The target was a DUF2922 domain-containing protein from Natronincola peptidivorans.

Target sequence: MNRRLRLLFKTTEGRTVALNIADPKDNLEVSEVQQAMQIILDENAVQTSYGELDEIHSAYIIETTTDTLIEAV

Starting antibody Fv, with heavy chain (HC) and light chain (LC) each numbered sequentially: VH: QVQLQQSGAEVKKPGESLKISCEASGYKSTNLQIGWVRQMPGKGLEWMGIIYMEDSETRYSPPFQGQVTITADRSITTAYLEWSSLKASDTAMYYCARVRKYMGSLQLDPWGQGTLVTVSS VL: DIQMTQSPDSLAVSLGERATINCESSQTLYSSRHKSNYLAWYQQKPGQPPKLLISWAKVRRSGVPDRFSGSGSGTSFTLTISSLQAEDVAVYYCQQAKELPLTFGQGTRLEIK

All structures and binding changes described here came from computational prediction, not from laboratory measurement.

The first mutant was LC S36->L, in CDR-L1, where the serine hydrogen-bonded to Q34 on a target helix. Predicted binding was reduced, and the substitution was dropped. The mutant could not be placed on the target with confidence, so its contacts were unknown. Leucine is larger than serine and has no hydroxyl, so either crowding or the missing hydrogen bond may have been responsible.

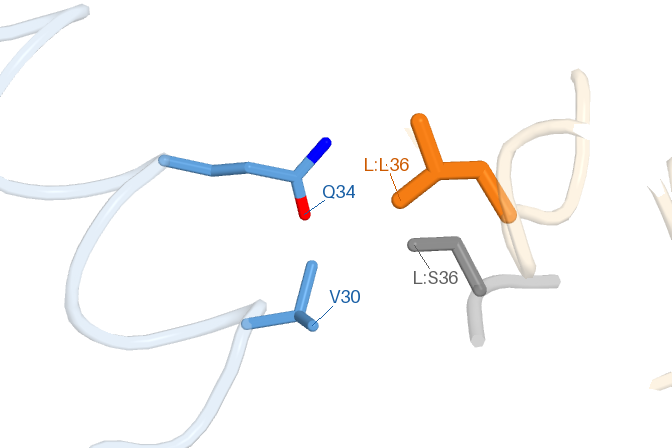
LC S36->L is shown with target V30 and Q34, with the old side chain in gray, the new one in orange and target residues in blue. These views use one predicted model apiece and draw its polar contacts as dashes; the discussion ignores those that don't recur across predictions.

HC K101->L replaced a CDR-H3 lysine that only grazed target E55 and I56. Predicted binding was unchanged, and the lysine stayed. Leucine made the same marginal contacts, which suggested that the positive charge had contributed little despite the acidic residue nearby.

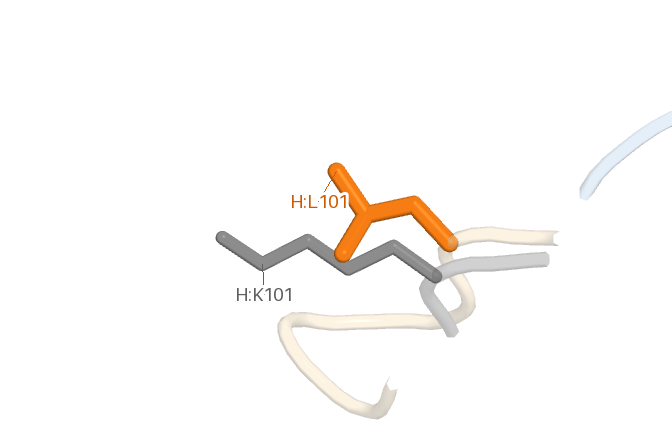
HC K101->L is shown, with no target residue near enough to be drawn.

LC S36->D put an acid in place of the serine that bonded to target Q34. This mutant ranked lower and was discarded. Again there was no reliable model of the complex. Since both a hydrophobic and a charged replacement had fared poorly, the site probably favored serine's small size or its neutral hydroxyl.

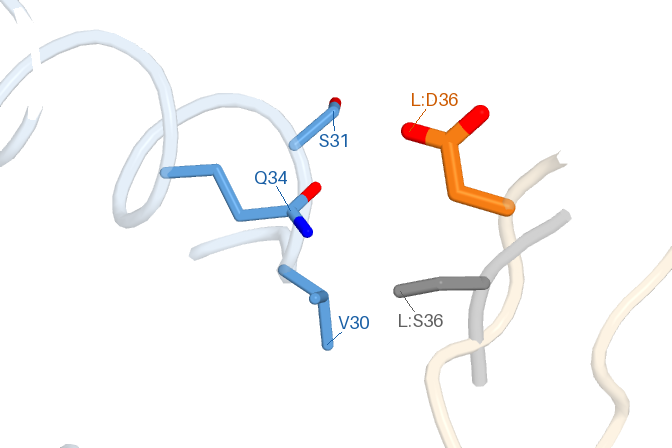
LC S36->D is shown with target V30, S31 and Q34.

In CDR-H1, HC Q33->R changed a glutamine that had no consistent contact with the target. Predicted binding was improved, and the mutant became the parent sequence. The arginine formed a salt bridge with E55 on a target strand. Its neighbors gained hydrogen bonds too: HC S29 to target D54, and HC N31 to both D54 and the backbone of target T11. A longer, positive side chain apparently reached an acid that glutamine had not engaged, and may have settled the rest of the loop against the target.

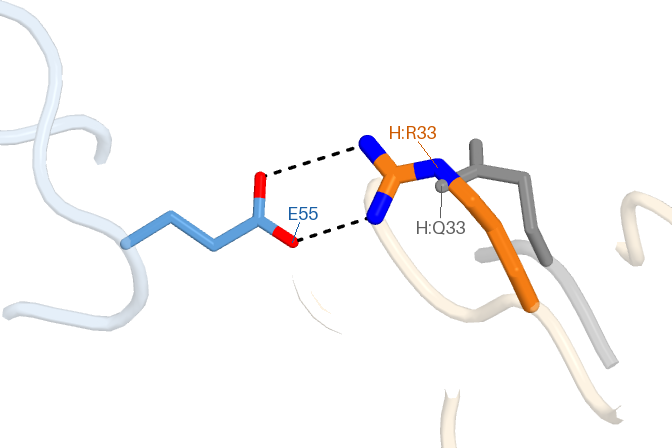
HC Q33->R is shown with target E55.

LC S36->L was then tried in the parent sequence carrying HC R33, again removing the serine that bonded to target Q34. It ranked far lower and was not kept. No dependable placement on the target emerged. The added heavy-chain salt bridge evidently could not compensate for disturbing this light-chain position.

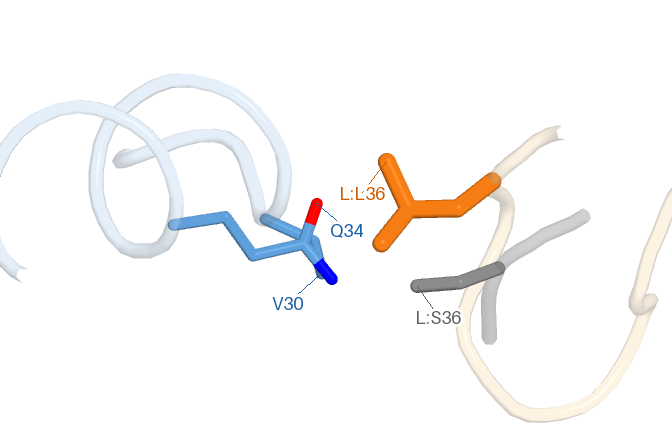
LC S36->L is shown in the HC R33 background with target V30 and Q34.

HC R33->V exchanged the arginine paired with target E55 for a short, branched hydrophobic residue. The mutant was inferior by the score, so arginine remained. Valine made no lasting contact with the target. HC S29 and N31 also lost their hydrogen bonds to target D54, and N31 no longer rested against E55. This near reversal of the earlier gains supported the idea that R33 held neighboring residues in position.

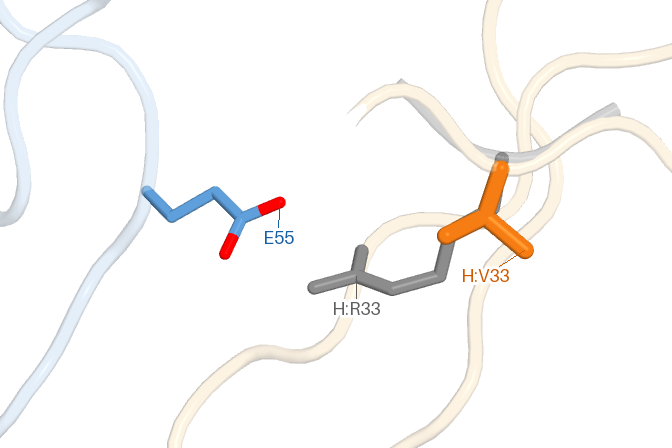
HC R33->V is shown with target E55.

HC K28->R swapped one basic residue for another at a CDR-H1 position that just brushed target T12. The ranking held about level, and the parent sequence was retained. Arginine skimmed T12 as lysine had, so its extra hydrogen-bonding capacity seemed to have no partner.

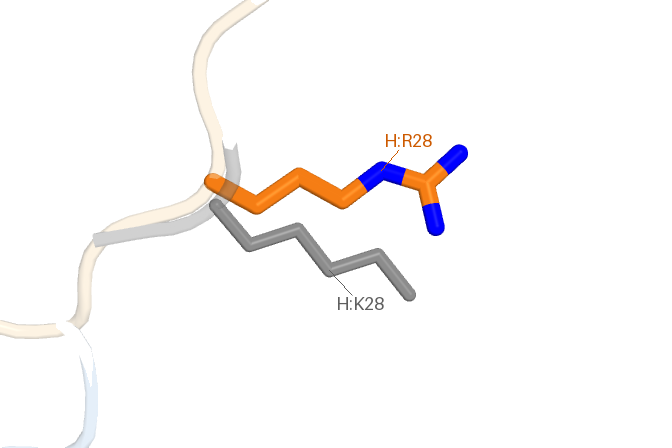
HC K28->R is shown, with no target residue within drawing range.

HC N31->K altered a well-connected CDR-H1 asparagine, which hydrogen-bonded to target D54 and the T11 backbone and lay against E55. The substitution was expected to hurt binding and was set aside. Lysine made only a glancing contact with target G14. HC S29 traded its bond to target D54 for one to the T12 backbone, HC Y27 lost contact with T12, and HC K101 lost a backbone bond to target E55. A long, positive side chain may have fitted poorly near target K10, disturbing the surrounding contacts.

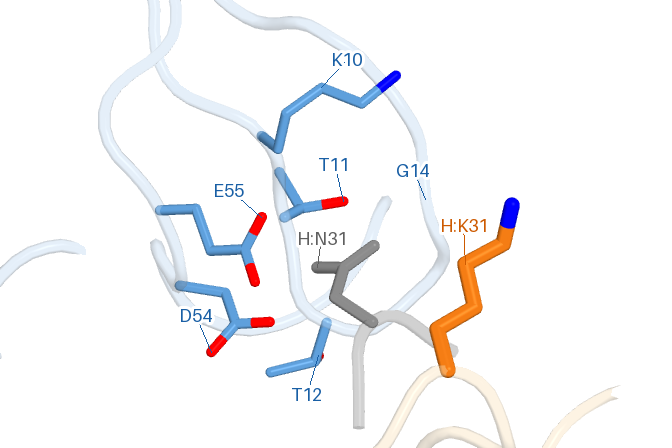
HC N31->K is shown with target K10, T11, T12, G14, D54 and E55.

In CDR-L2, LC W56->N replaced a tryptophan that rested against target Q34. Predicted binding was sharply reduced, and tryptophan was kept. Asparagine still touched Q34, and HC M103 now did so as well, but HC N31 lost its bond to the target T11 backbone and HC Y102 lost contact with target E55. The broad ring probably supplied a surface that a small amide could not, and the heavy-chain changes hinted that it helped position the whole antibody.

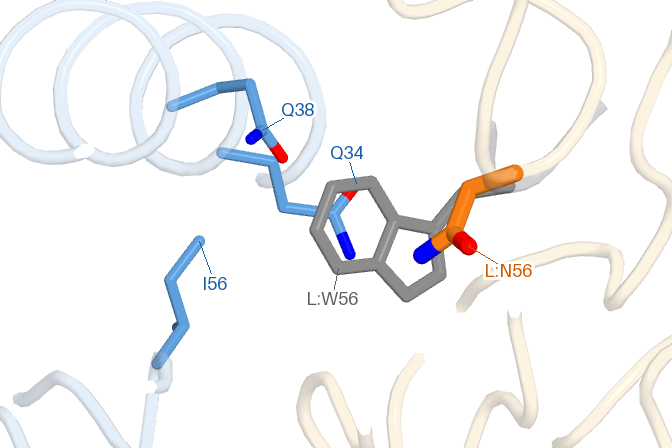
LC W56->N is shown with target Q34, Q38 and I56.

LC V59->N changed another CDR-L2 residue, a valine nestled against S31, Q34 and Q35 of the target helix. This mutant ranked much lower and was abandoned. Asparagine hydrogen-bonded to the S31 backbone but gave up the valine's packing, and LC S62 lost its bond to target D42. Even polar residues offer carbon atoms to pack against, and a snug fit over these three was probably worth more than the new hydrogen bond.

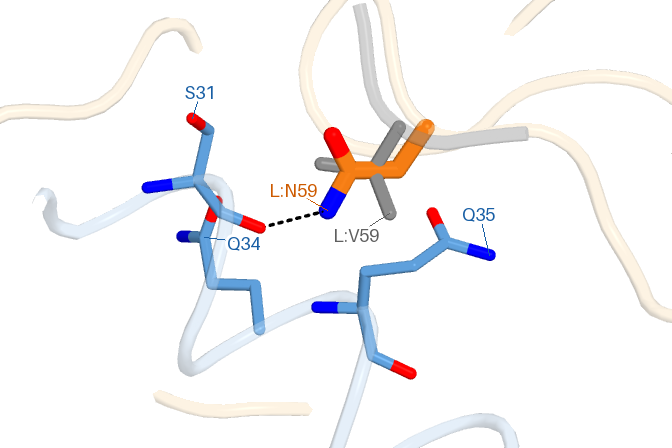
LC V59->N is shown with target S31, Q34 and Q35.

HC T30->R modified the part of CDR-H1 facing a target loop. The threonine shared a backbone-to-backbone hydrogen bond with target T12, bonded through its side chain to the T12 and G14 backbones, and touched E13. The mutant ranked higher and became the new parent sequence. Arginine preserved the main-chain bond and the E13 contact but not the side-chain bonds, while HC N31 gained contact with target K10. Attraction to the acidic E13 may have helped, although no salt bridge appeared and the contacts did not clearly explain the gain.

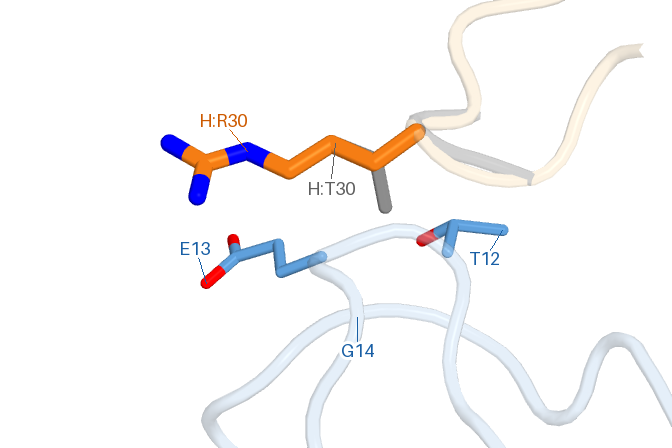
HC T30->R is shown with target T12, E13 and G14.

Next door, HC S29->T added a methyl group to a serine that touched target T12 and hydrogen-bonded to D54. The score showed no real difference, so serine stayed. Threonine made both of the same contacts, suggesting that its hydroxyl served equally well and that the methyl was merely tolerated.

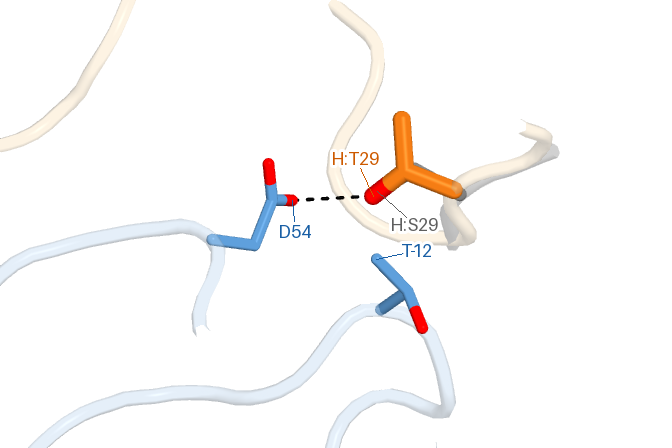
HC S29->T is shown with target T12 and D54.

HC Y102->D placed a small acid in CDR-H3, where tyrosine had lain against target L41, E55 and I56. The mutant was superior by the score and was carried forward as the parent sequence. Aspartate still touched I56 and now hydrogen-bonded to its backbone. The L41 and E55 contacts disappeared, as did HC Y27's contact with target T12, HC N31's with K10, and a salt bridge between LC R61 and target D42. A carboxylate is a good acceptor for an exposed backbone NH, so a well-placed bond to this strand may have outweighed those losses.

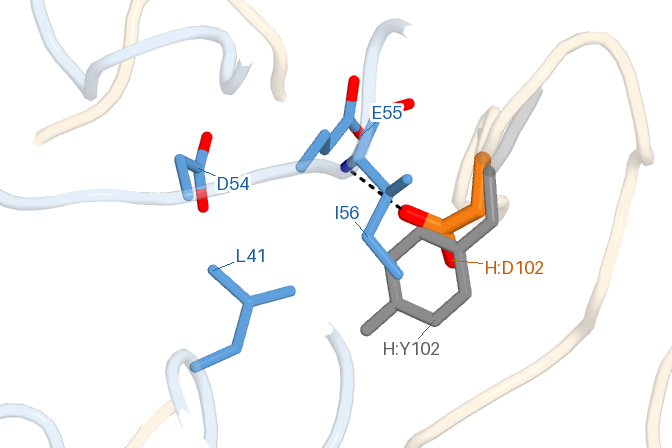
HC Y102->D is shown with target L41, D54, E55 and I56.

LC S55->N changed a framework serine at the fringe of target Q38. It was expected neither to help nor to hurt, and was not adopted. Asparagine remained just as peripheral, while LC W56 took over from LC R61 in packing against Q38. That exchange may have left little net effect.

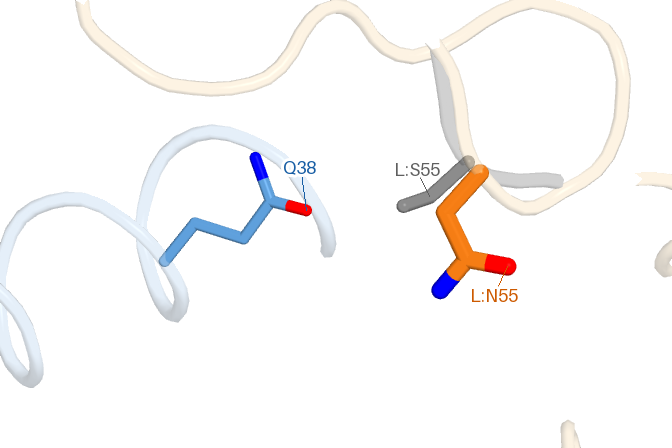
LC S55->N is shown with target Q38.

HC N31->R returned to the asparagine that touched target E55 and bonded to D54 and the T11 backbone. Predicted binding fell, and the parent sequence stood. Arginine formed salt bridges with both D54 and E55, but also came close to the positively charged target K10. HC Y27 gained contact with D54, whereas HC S29 lost its bond to that residue and HC R30 lost its hold on target T12 and E13. As with lysine, a long basic side chain seemed to unsettle the loop, at a cost the salt bridges did not repay.

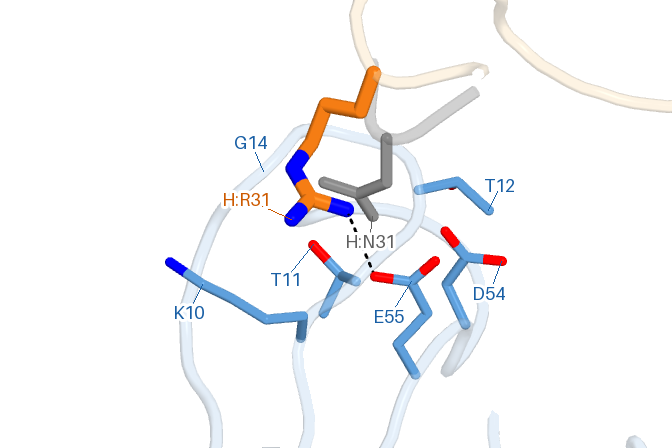
HC N31->R is shown with target K10, T11, T12, G14, D54 and E55.

HC N31->L replaced the same hydrogen-bonding asparagine with a nonpolar residue of similar size. It ranked about the same, and asparagine was retained. Leucine packed against target K10, D54 and E55 without forming hydrogen bonds. Those bonds therefore appeared replaceable, and the trouble with lysine and arginine more likely lay in their length or charge.

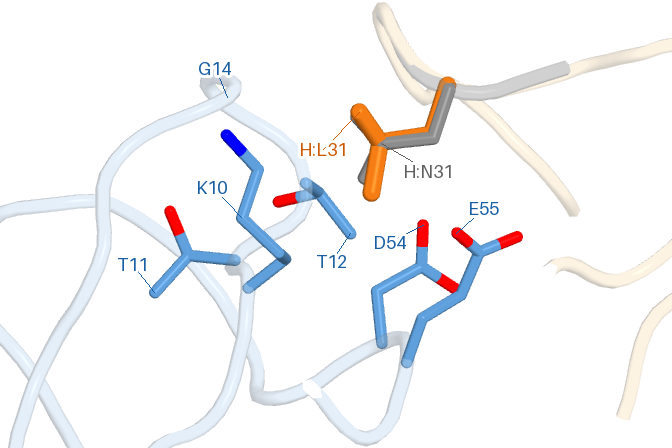
HC N31->L is shown with target K10, T11, T12, G14, D54 and E55.

LC S55->M put a longer, flexible side chain at the framework position that grazed target Q38. Predicted binding was essentially unchanged, so the substitution was left out. Methionine packed against Q38, LC S62 gained a backbone bond to it, LC R61 regained its salt bridge with target D42, and HC Y27 touched target T12 again. Meanwhile, LC R61 stopped packing against Q38 and HC N31 against E55. The gains and losses may have canceled out.

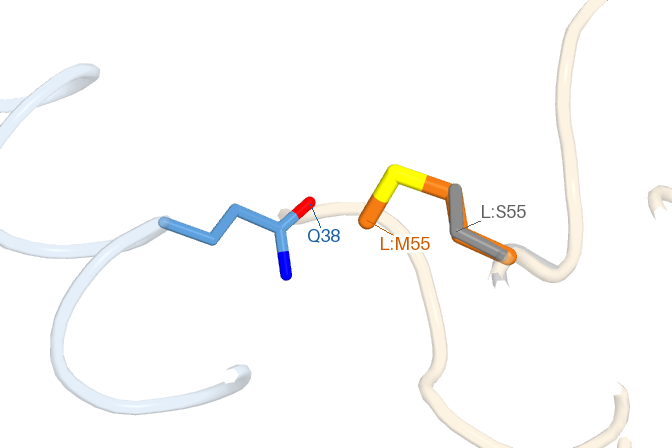
LC S55->M is shown with target Q38.

LC K58->L removed the charge from a CDR-L2 lysine that leaned on target S31. The mutant was on a par with the parent sequence and was not taken up. Leucine leaned on S31 too, so this contact probably relied on the side chain's carbon atoms more than its charge.

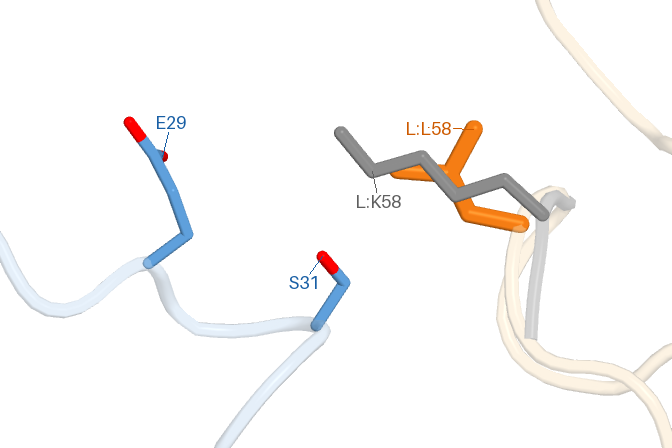
LC K58->L is shown with target E29 and S31.

The best design overall carried HC T30->R/Q33->R/Y102->D, with the light chain unchanged. It ranked far higher than the starting antibody, and its interface was predicted with confidence.

Final sequence: VH: QVQLQQSGAEVKKPGESLKISCEASGYKSRNLRIGWVRQMPGKGLEWMGIIYMEDSETRYSPPFQGQVTITADRSITTAYLEWSSLKASDTAMYYCARVRKDMGSLQLDPWGQGTLVTVSS VL: DIQMTQSPDSLAVSLGERATINCESSQTLYSSRHKSNYLAWYQQKPGQPPKLLISWAKVRRSGVPDRFSGSGSGTSFTLTISSLQAEDVAVYYCQQAKELPLTFGQGTRLEIK

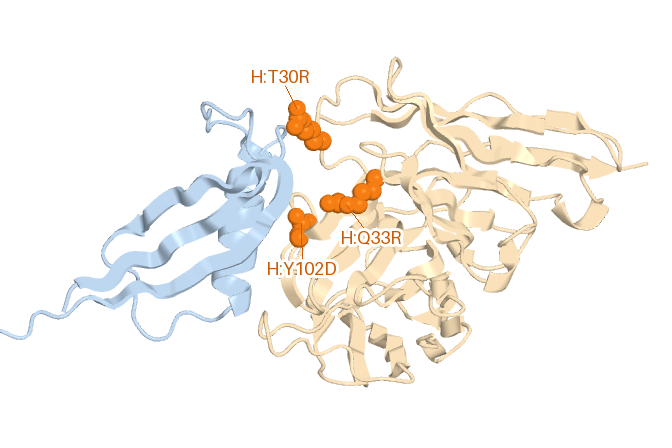
The final complex is shown with the target in pale blue, the binder in pale orange and the side chains that differ from the start as orange spheres.

The predictions favored a binder that gripped two regions of this target. The heavy chain covered the strand at D54 to I56 and the segment from T11 to E13. The acidic pair D54 and E55 was met by arginines at HC 33 and 98, supported by hydrogen bonds from HC Y27, S29 and N31. Arginine was preferred to threonine at HC 30, beside target E13, and aspartate to tyrosine at HC 102, where it bonded to the target I56 backbone. HC 29 accepted either small hydroxyl residue, while HC 31 suited a medium-sized, uncharged one.

The light chain covered the target helix from S31 to D42. Here the predictions favored serine at LC 36 to bond with Q34, a large aromatic at LC 56 to cover it, and a compact hydrophobic residue at LC 59 against S31, Q34 and Q35. HC 28 and 101 and LC 55 and 58 were indifferent to the substitutions tried. The changes to avoid were leucine or aspartate at LC 36, a small polar residue at LC 56 or 59, loss of the arginine at HC 33, and a long basic residue at HC 31, near target K10.